# Designing an antibody against an IclR-ED domain

The target is an IclR-ED domain-containing protein from Nocardioidaceae, and the sequence may cover just one domain. The site is mostly helical and mixes charged and nonpolar side chains.

Target sequence: MHSPVGRRLPAYSTALGRAILAEHPADVREALVPDAIDPITTHTVTERDAVLAIIDKAADLGYAAESDESCIGVRCFGVALPFARPAIDGLSVAVPMSRLDGAREDFIIETLLSVKARLSMEFAHSVR

Starting antibody Fv: VH: EVKLQESGGGLVQPGGSMKLSCVASGFDFSKQWMSWVRQSPEKGLEWVAEIKSKKRKYATHYAESVKGKFIISRDDSKSRLYLQMNSLRAEDTGIYYCVLMKQKYPPHKYWGQGTSVTVSS VL: DIQLTQSPAFMAASPGEKVTITCSVSSSVVDTFMHWYQQKSETSPKPWIYGTFLSYSGVPVRFSGSGSGTSYSLTISSMEAEDAATYYCQQDLSPPSTFGGGTKLEIK

In silico complex, binder last:
Amino acid sequence: MHSPVGRRLPAYSTALGRAILAEHPADVREALVPDAIDPITTHTVTERDAVLAIIDKAADLGYAAESDESCIGVRCFGVALPFARPAIDGLSVAVPMSRLDGAREDFIIETLLSVKARLSMEFAHSVR
Amino acid sequence: EVKLQESGGGLVQPGGSMKLSCVASGFDFSKQWMSWVRQSPEKGLEWVAEIKSKKRKYATHYAESVKGKFIISRDDSKSRLYLQMNSLRAEDTGIYYCVLMKQKYPPHKYWGQGTSVTVSS
Amino acid sequence: DIQLTQSPAFMAASPGEKVTITCSVSSSVVDTFMHWYQQKSETSPKPWIYGTFLSYSGVPVRFSGSGSGTSYSLTISSMEAEDAATYYCQQDLSPPSTFGGGTKLEIK
Repeated sequence: MHSPVGRRLPAYSTALGRAILAEHPADVREALVPDAIDPITTHTVTERDAVLAIIDKAADLGYAAESDESCIGVRCFGVALPFARPAIDGLSVAVPMSRLDGAREDFIIETLLSVKARLSMEFAHSVR
Repeated sequence: EVKLQESGGGLVQPGGSMKLSCVASGFDFSKQWMSWVRQSPEKGLEWVAEIKSKKRKYATHYAESVKGKFIISRDDSKSRLYLQMNSLRAEDTGIYYCVLMKQKYPPHKYWGQGTSVTVSS
Repeated sequence: DIQLTQSPAFMAASPGEKVTITCSVSSSVVDTFMHWYQQKSETSPKPWIYGTFLSYSGVPVRFSGSGSGTSYSLTISSMEAEDAATYYCQQDLSPPSTFGGGTKLEIK
């Protein structure tokens, strides 16, 4: 965790926030990503067009991931949860990169997508 | 076991047309995105086209170099991917690979053996 | 289109040498969408490293990847004869997906 004490992380620079933004219309995403992006770490993506491309890719995949952007040595994964339309809630997992391999990454991603899918079914039933 | 087998390559004259085919087995083809990648000595590996699943309304994307000339398509009932190539030029010469674009991890895991296309008079 | 420039285009290494191949990208991409392939003569490219640092099944532990932003690399900690091949990097963030021009690696 590399954030200064008390600092909140902007949604567009976190895996969780990017996953939530990916569920919003493109014009909403463009309005919420500023031209000037303050780095959290030396690896934070600060180019607006690149951040928007990352969010677009997350919309295709159903999840977002980032490494070193919010905390050096940590990889984060995020999915949006379906408790509102458009989404305002999400679920995230943070893992030290030194403990990560392809099998563990696959397991985390599949688990998050499975939880998202199950909760989408349960939410649809409860709103009735 | 995932298997991808390309066919339909060969020699064609400039300005001609050719249709490549790829037969897929060992996975649920209808849920996967598929692409064509080509390789030549001059340009190396070049992404040509992709086609998404029915869930994504079979959306397509093309490299600028082939836009308007090539048409990617699929037949989910036959587990086949196609590439219709029109107005062929010498620069389209190369080996064409069928690639399973697994949208989950790990990406781009399976490639076919390739089919050779030569555009020459 | 995002251009990827690999360096060097060609190199030779003796058994046991450390090898580093670099991939420079014309615009920032994200490590998740940077991949490497190994290709030997008369075969299709084999997926090798994905997400900058994750290995596909069967890739020897001597291979590792690193990088961020516009600069990525593939490292072989100790060259072996079987590692002679052409290596390609790929970005898959911004359509169209693009590849580097390749690095041909030979054994001395």

Numbering runs sequentially along each chain. Antibody residues are marked HC (heavy chain) or LC (light chain), and unmarked residues are the target's. Each round edits the parent, the best design so far. All structures and binding effects are computed estimates, presumably reasonable but never measured.

## Round 1

Is HC Gln103Leu likely to strengthen binding?

No, it is probably neutral, and the parent stays. In CDR-H3, glutamine only grazes Leu61, and leucine only grazes Asp60 and Leu61. A more hydrophobic side chain presumably gains little with so little surface to bury.

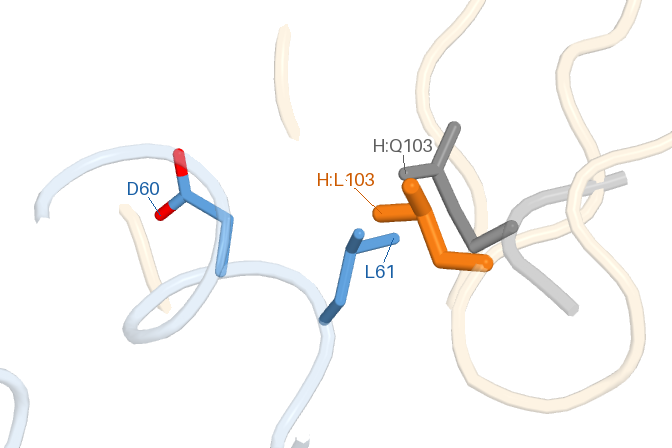
HC Gln103Leu beside Asp60 and Leu61, with the old side chain gray, the new one orange and target residues blue. Each close-up shows one of several predicted models, with close polar atoms joined by dashes; only those that persist from model to model count as bonds in the text.

## Round 2

Does the variant with LC Asp31Gly, Leu54Phe and Asp92Asn lose predicted affinity?

Yes, predicted affinity falls, and the edits are dropped. In the parent, LC Asp31 (CDR-L1) pairs with Arg75 and hydrogen-bonds to Ser67, while LC Asp92 (CDR-L3) pairs with Lys57. LC Leu54 (CDR-L2) rests against Leu100, Asp101 and Glu105. The variant cannot be placed reliably. Removing the charges behind those salt bridges is a plausible cause, though the bulkier phenylalanine may contribute.

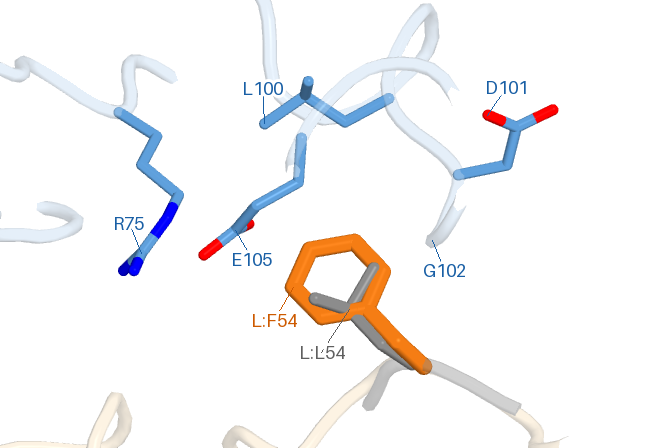
LC Leu54Phe with Arg75, Leu100, Asp101, Gly102 and Glu105.

## Round 3

Claim: the variant with LC Val30Thr, Asp31Asn and Leu93Tyr is a better predicted binder than the parent. Agree or disagree?

Disagree; it is predicted to bind far worse and is discarded. The parent's LC Val30 (CDR-L1) and LC Leu93 (CDR-L3) cover Ile54, with the leucine also meeting Ala53. No dependable binding geometry emerges for the variant. Added polarity and bulk may suit this nonpolar patch poorly, but the charge facing Arg75 is also removed, so the blame cannot be assigned.

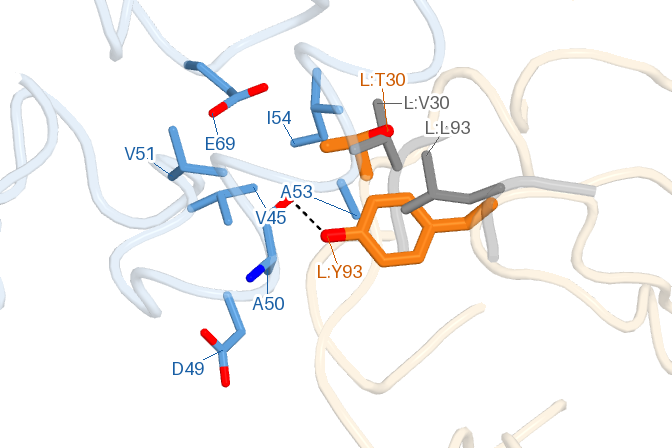
LC Leu93Tyr and Val30Thr near Ala50, Val51, Ala53 and Ile54.

## Round 4

Are HC Lys52Gln, HC Tyr105Phe and LC Tyr50Phe together likely to strengthen binding?

No, they probably weaken it greatly, and none is kept. In the parent, HC Lys52 (CDR-H2) forms a salt bridge with Asp60, HC Tyr105 (CDR-H3) lies against Ile109, and framework LC Tyr50 meets Gly102. The variant's placement is uncertain. Losing a positive charge and both hydroxyls could be costly on this acidic surface.

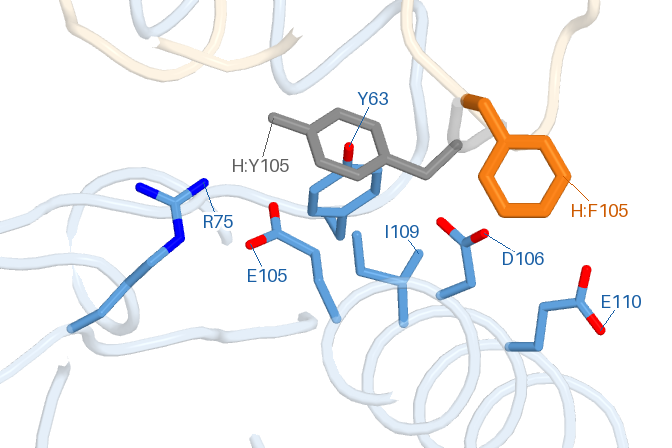
HC Tyr105Phe with Tyr63, Glu105, Asp106 and Ile109.

## Round 5

Does the variant with HC Arg56Lys, HC Lys104Arg and LC Phe33Leu lose predicted affinity?

No, predicted affinity is about preserved, and the parent stays. In CDR-H2, HC Lys56 gives up arginine's salt bridge to Asp60 and merely brushes Ala59. HC Arg104 trades packing against Leu113 for glancing contacts nearby. LC Leu33 (CDR-L1) keeps contact with Lys57 but loses Leu61. These losses do not explain the unchanged result.

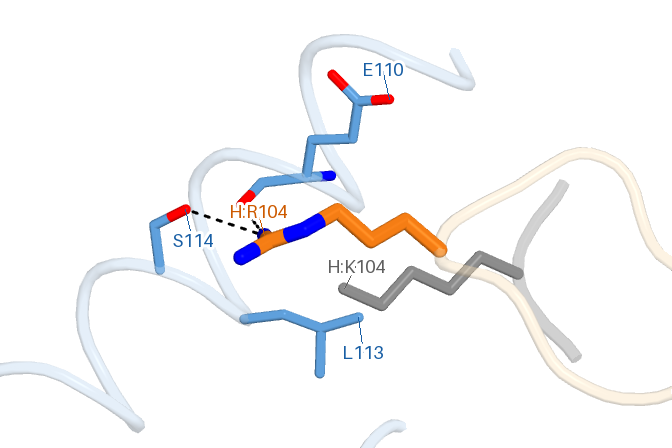
HC Lys104Arg near Glu110, Leu113 and Ser114.

## Round 6

Claim: the variant with HC Trp33His and LC Thr32Asp is a better predicted binder than the parent. Agree or disagree?

Agree, it is predicted to bind far better and becomes the parent. In CDR-H1, tryptophan simply lies against Asp60, whereas histidine also hydrogen-bonds to it. In CDR-L1, aspartate turns threonine's hydrogen bond with Arg75 into a salt bridge. Both appear better matched to their charged partners, although neither is tested alone.

The antibody also shifts. HC Arg56 gains a salt bridge to Asp56 but approaches the like-charged Arg29, and LC Phe53 leaves Met97.

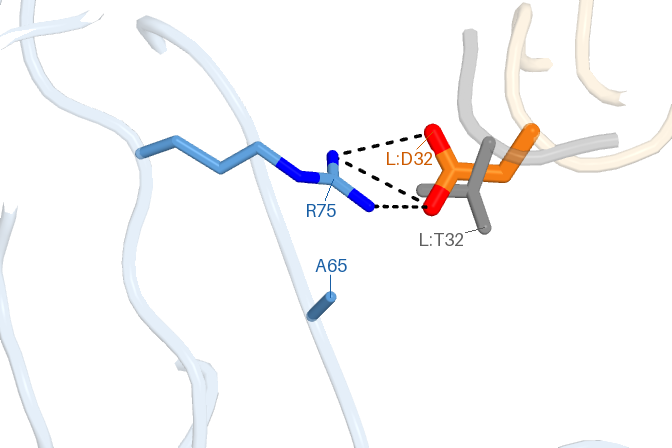
LC Thr32Asp with Ala65 and Arg75.

## Round 7

Is LC Ser94Phe likely to strengthen binding?

Yes, likely, and the edit is carried forward. In CDR-L3, serine scarcely reaches Ala53, while phenylalanine spreads across Asp49, Ala50 and Ala53. The small alanines probably leave room for a ring to bury helix surface. As the only edit, it can take the credit.

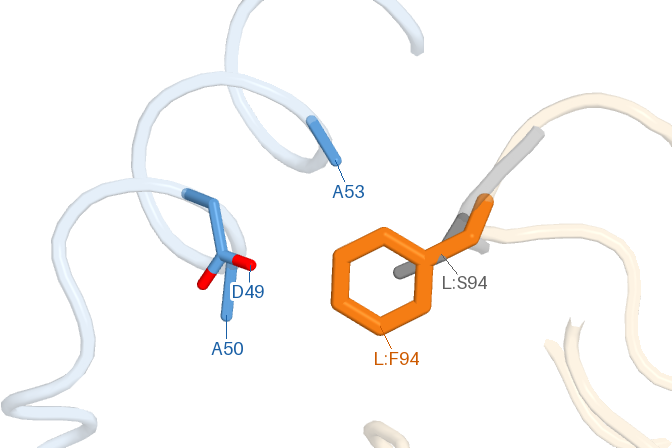
LC Ser94Phe beside Asp49, Ala50 and Ala53.

## Round 8

Does the HC Lys104Asn variant lose predicted affinity?

No, predicted affinity holds about level, so the parent stays. This CDR-H3 lysine now leans on Glu110 without forming a salt bridge, and asparagine makes no lasting contact. The lysine's contact apparently contributes little.

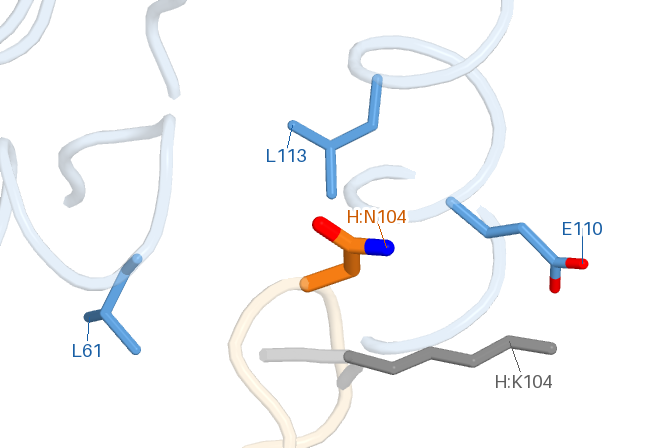
HC Lys104Asn with Leu61, Glu110 and Leu113.

## Round 9

Claim: the variant with LC Leu54Asn and Ser97Gly is a better predicted binder than the parent. Agree or disagree?

Disagree; it is predicted to be about equal and is not adopted. LC Leu54 now only skims Gly102 and Glu105, and asparagine skims Gly102 alone. LC position 97 (CDR-L3) has no stable target contact with either residue. Both positions seem peripheral in this parent.

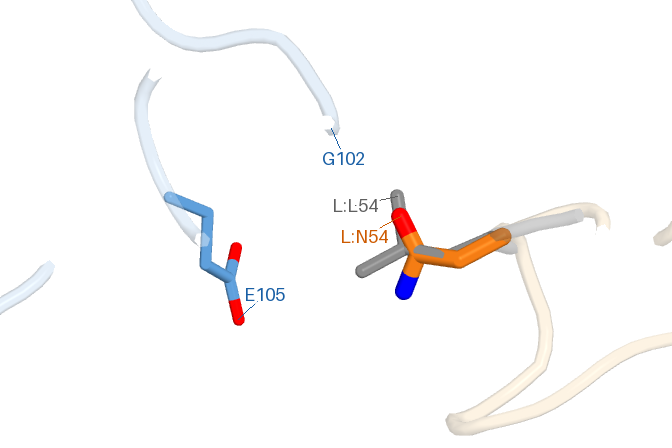
LC Leu54Asn near Gly102 and Glu105.

## Round 10

Are HC Gln103Leu and Lys104Asn together likely to strengthen binding?

No, they are probably neutral, leaving the parent in place. HC Gln103 now hydrogen-bonds to the Asp60 backbone, which leucine cannot do, and HC Asn104 again loses Glu110. HC Tyr105 also stops packing against Glu105. HC His33 picks up a bond to the Asp60 backbone, possibly offsetting these losses.

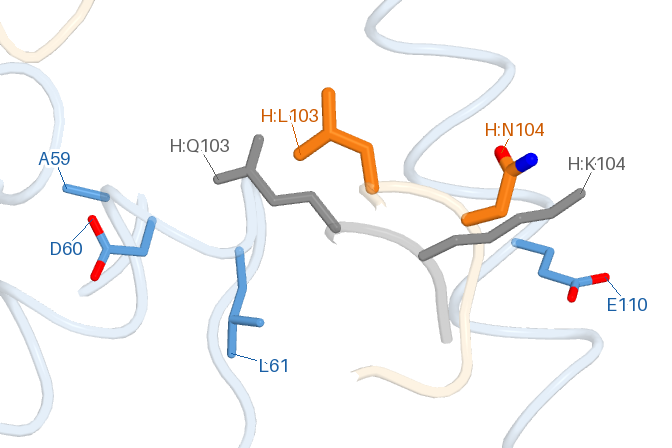
HC Gln103Leu and Lys104Asn with Ala59, Asp60, Leu61 and Glu110.

## Round 11

Does the variant with HC Gln103Leu and Lys109Phe lose predicted affinity?

No, predicted affinity is roughly unchanged, and the parent stays. Leucine again replaces the backbone hydrogen bond with light contact at Asp60 and Leu61. HC position 109 (CDR-H3) engages the target as neither lysine nor phenylalanine. The glutamine's bond therefore looks dispensable.

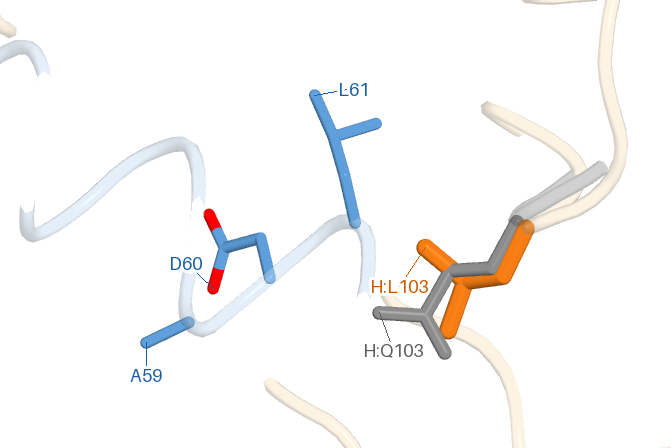
HC Gln103Leu beside Ala59, Asp60 and Leu61.

## Round 12

Claim: the variant with HC Arg56Lys, HC Tyr105Asn and LC Phe33Lys is a better predicted binder than the parent. Agree or disagree?

Disagree; it is predicted to bind far worse and is set aside. HC Lys56 loses arginine's salt bridges to Asp56 and Asp60. HC Asn105 keeps the Glu105 hydrogen bond and Ile109 contact, but lacks tyrosine's packing against Tyr63, Glu105 and Asp106. LC Lys33 still touches Lys57, now bringing a like charge.

Any of these could hurt. HC Arg56Lys is tolerated in round 5, but with different companion edits and before the arginine gains Asp56.

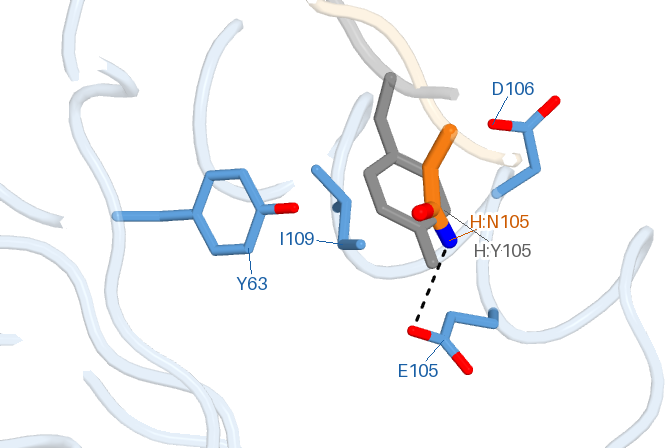
HC Tyr105Asn with Tyr63, Glu105, Asp106 and Ile109.

## Round 13

Are HC His33Asn and Gln103Tyr together likely to strengthen binding?

No, they are probably neutral, and neither is kept. HC Asn33 preserves histidine's hydrogen bond to Asp60 but not its packing. HC Tyr103 exchanges the backbone bond for packing against Asp60 and Leu61. The changes may balance, or each may matter little.

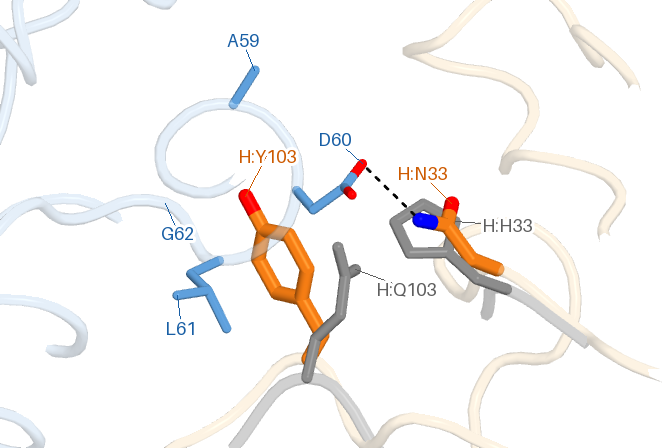
HC Gln103Tyr and His33Asn near Ala59, Asp60, Leu61 and Gly62.

## Round 14

Does the variant with HC Gln103Leu, HC Tyr105His and LC Val29Ile lose predicted affinity?

No, it gains predicted affinity, and all its edits are kept. HC His105 gives up tyrosine's bond to Glu105 but hydrogen-bonds to Tyr63 and Asp106. It lies against Asp106, Ile109 and Glu110, with a backbone hydrogen bond to Glu110. HC Leu103 loses the Asp60 backbone bond and has no stable contact, while LC position 29 (CDR-L1) has none before or after. Nearby, HC Lys102 engages Leu61 and its backbone, and HC His33 loses a hydrogen bond to Asp60.

The new histidine is the likeliest contributor, since HC Gln103Leu is neutral earlier, but no variant isolates it.

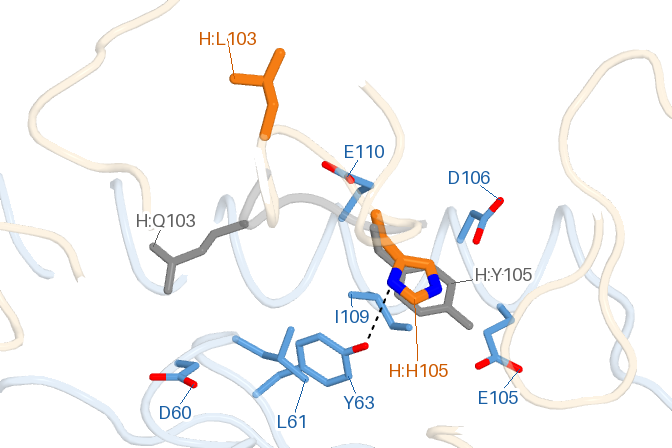
HC Tyr105His and Gln103Leu with Asp60, Leu61, Tyr63, Glu105, Asp106, Ile109 and Glu110.

## What the predictions favor

The round 14 design is the best overall, with a confidently modelled interface and far better predicted binding than the start. It carries HC Trp33His, Gln103Leu and Tyr105His, plus LC Val29Ile, Thr32Asp and Ser94Phe.

Final sequence: VH: EVKLQESGGGLVQPGGSMKLSCVASGFDFSKQHMSWVRQSPEKGLEWVAEIKSKKRKYATHYAESVKGKFIISRDDSKSRLYLQMNSLRAEDTGIYYCVLMKLKHPPHKYWGQGTSVTVSS VL: DIQLTQSPAFMAASPGEKVTITCSVSSSIVDDFMHWYQQKSETSPKPWIYGTFLSYSGVPVRFSGSGSGTSYSLTISSMEAEDAATYYCQQDLFPPSTFGGGTKLEIK

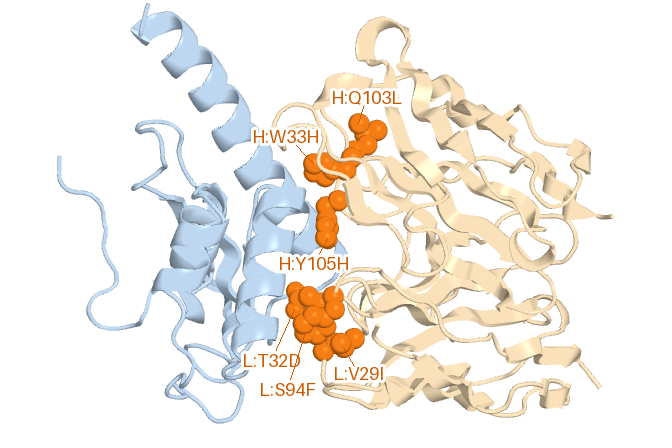
The final complex, with the target pale blue, the antibody pale orange and side chains that differ from the start as orange spheres.

The predictions favor matching the target's charges. HC Lys52 and HC Arg56 pair with Asp56 and Asp60, LC Asp32 with Arg75, and LC Asp92 with Lys57. Beside Asp60, HC position 33 accommodates a hydrogen-bond donor such as histidine or asparagine.

They also favor nonpolar cover for Ala50, Ala53 and Ile54, supplied by LC Val30, LC Leu93 and LC Phe94. HC position 105 seems to want a ring that both packs and hydrogen-bonds among Tyr63, Asp106 and Ile109. Edits at HC positions 103, 104 and 109 offer little.

Combinations that neutralize salt-bridging residues, put polar groups over Ile54, or shrink HC position 105 to asparagine while setting a lysine against Lys57 are best avoided, though their individual costs remain unresolved.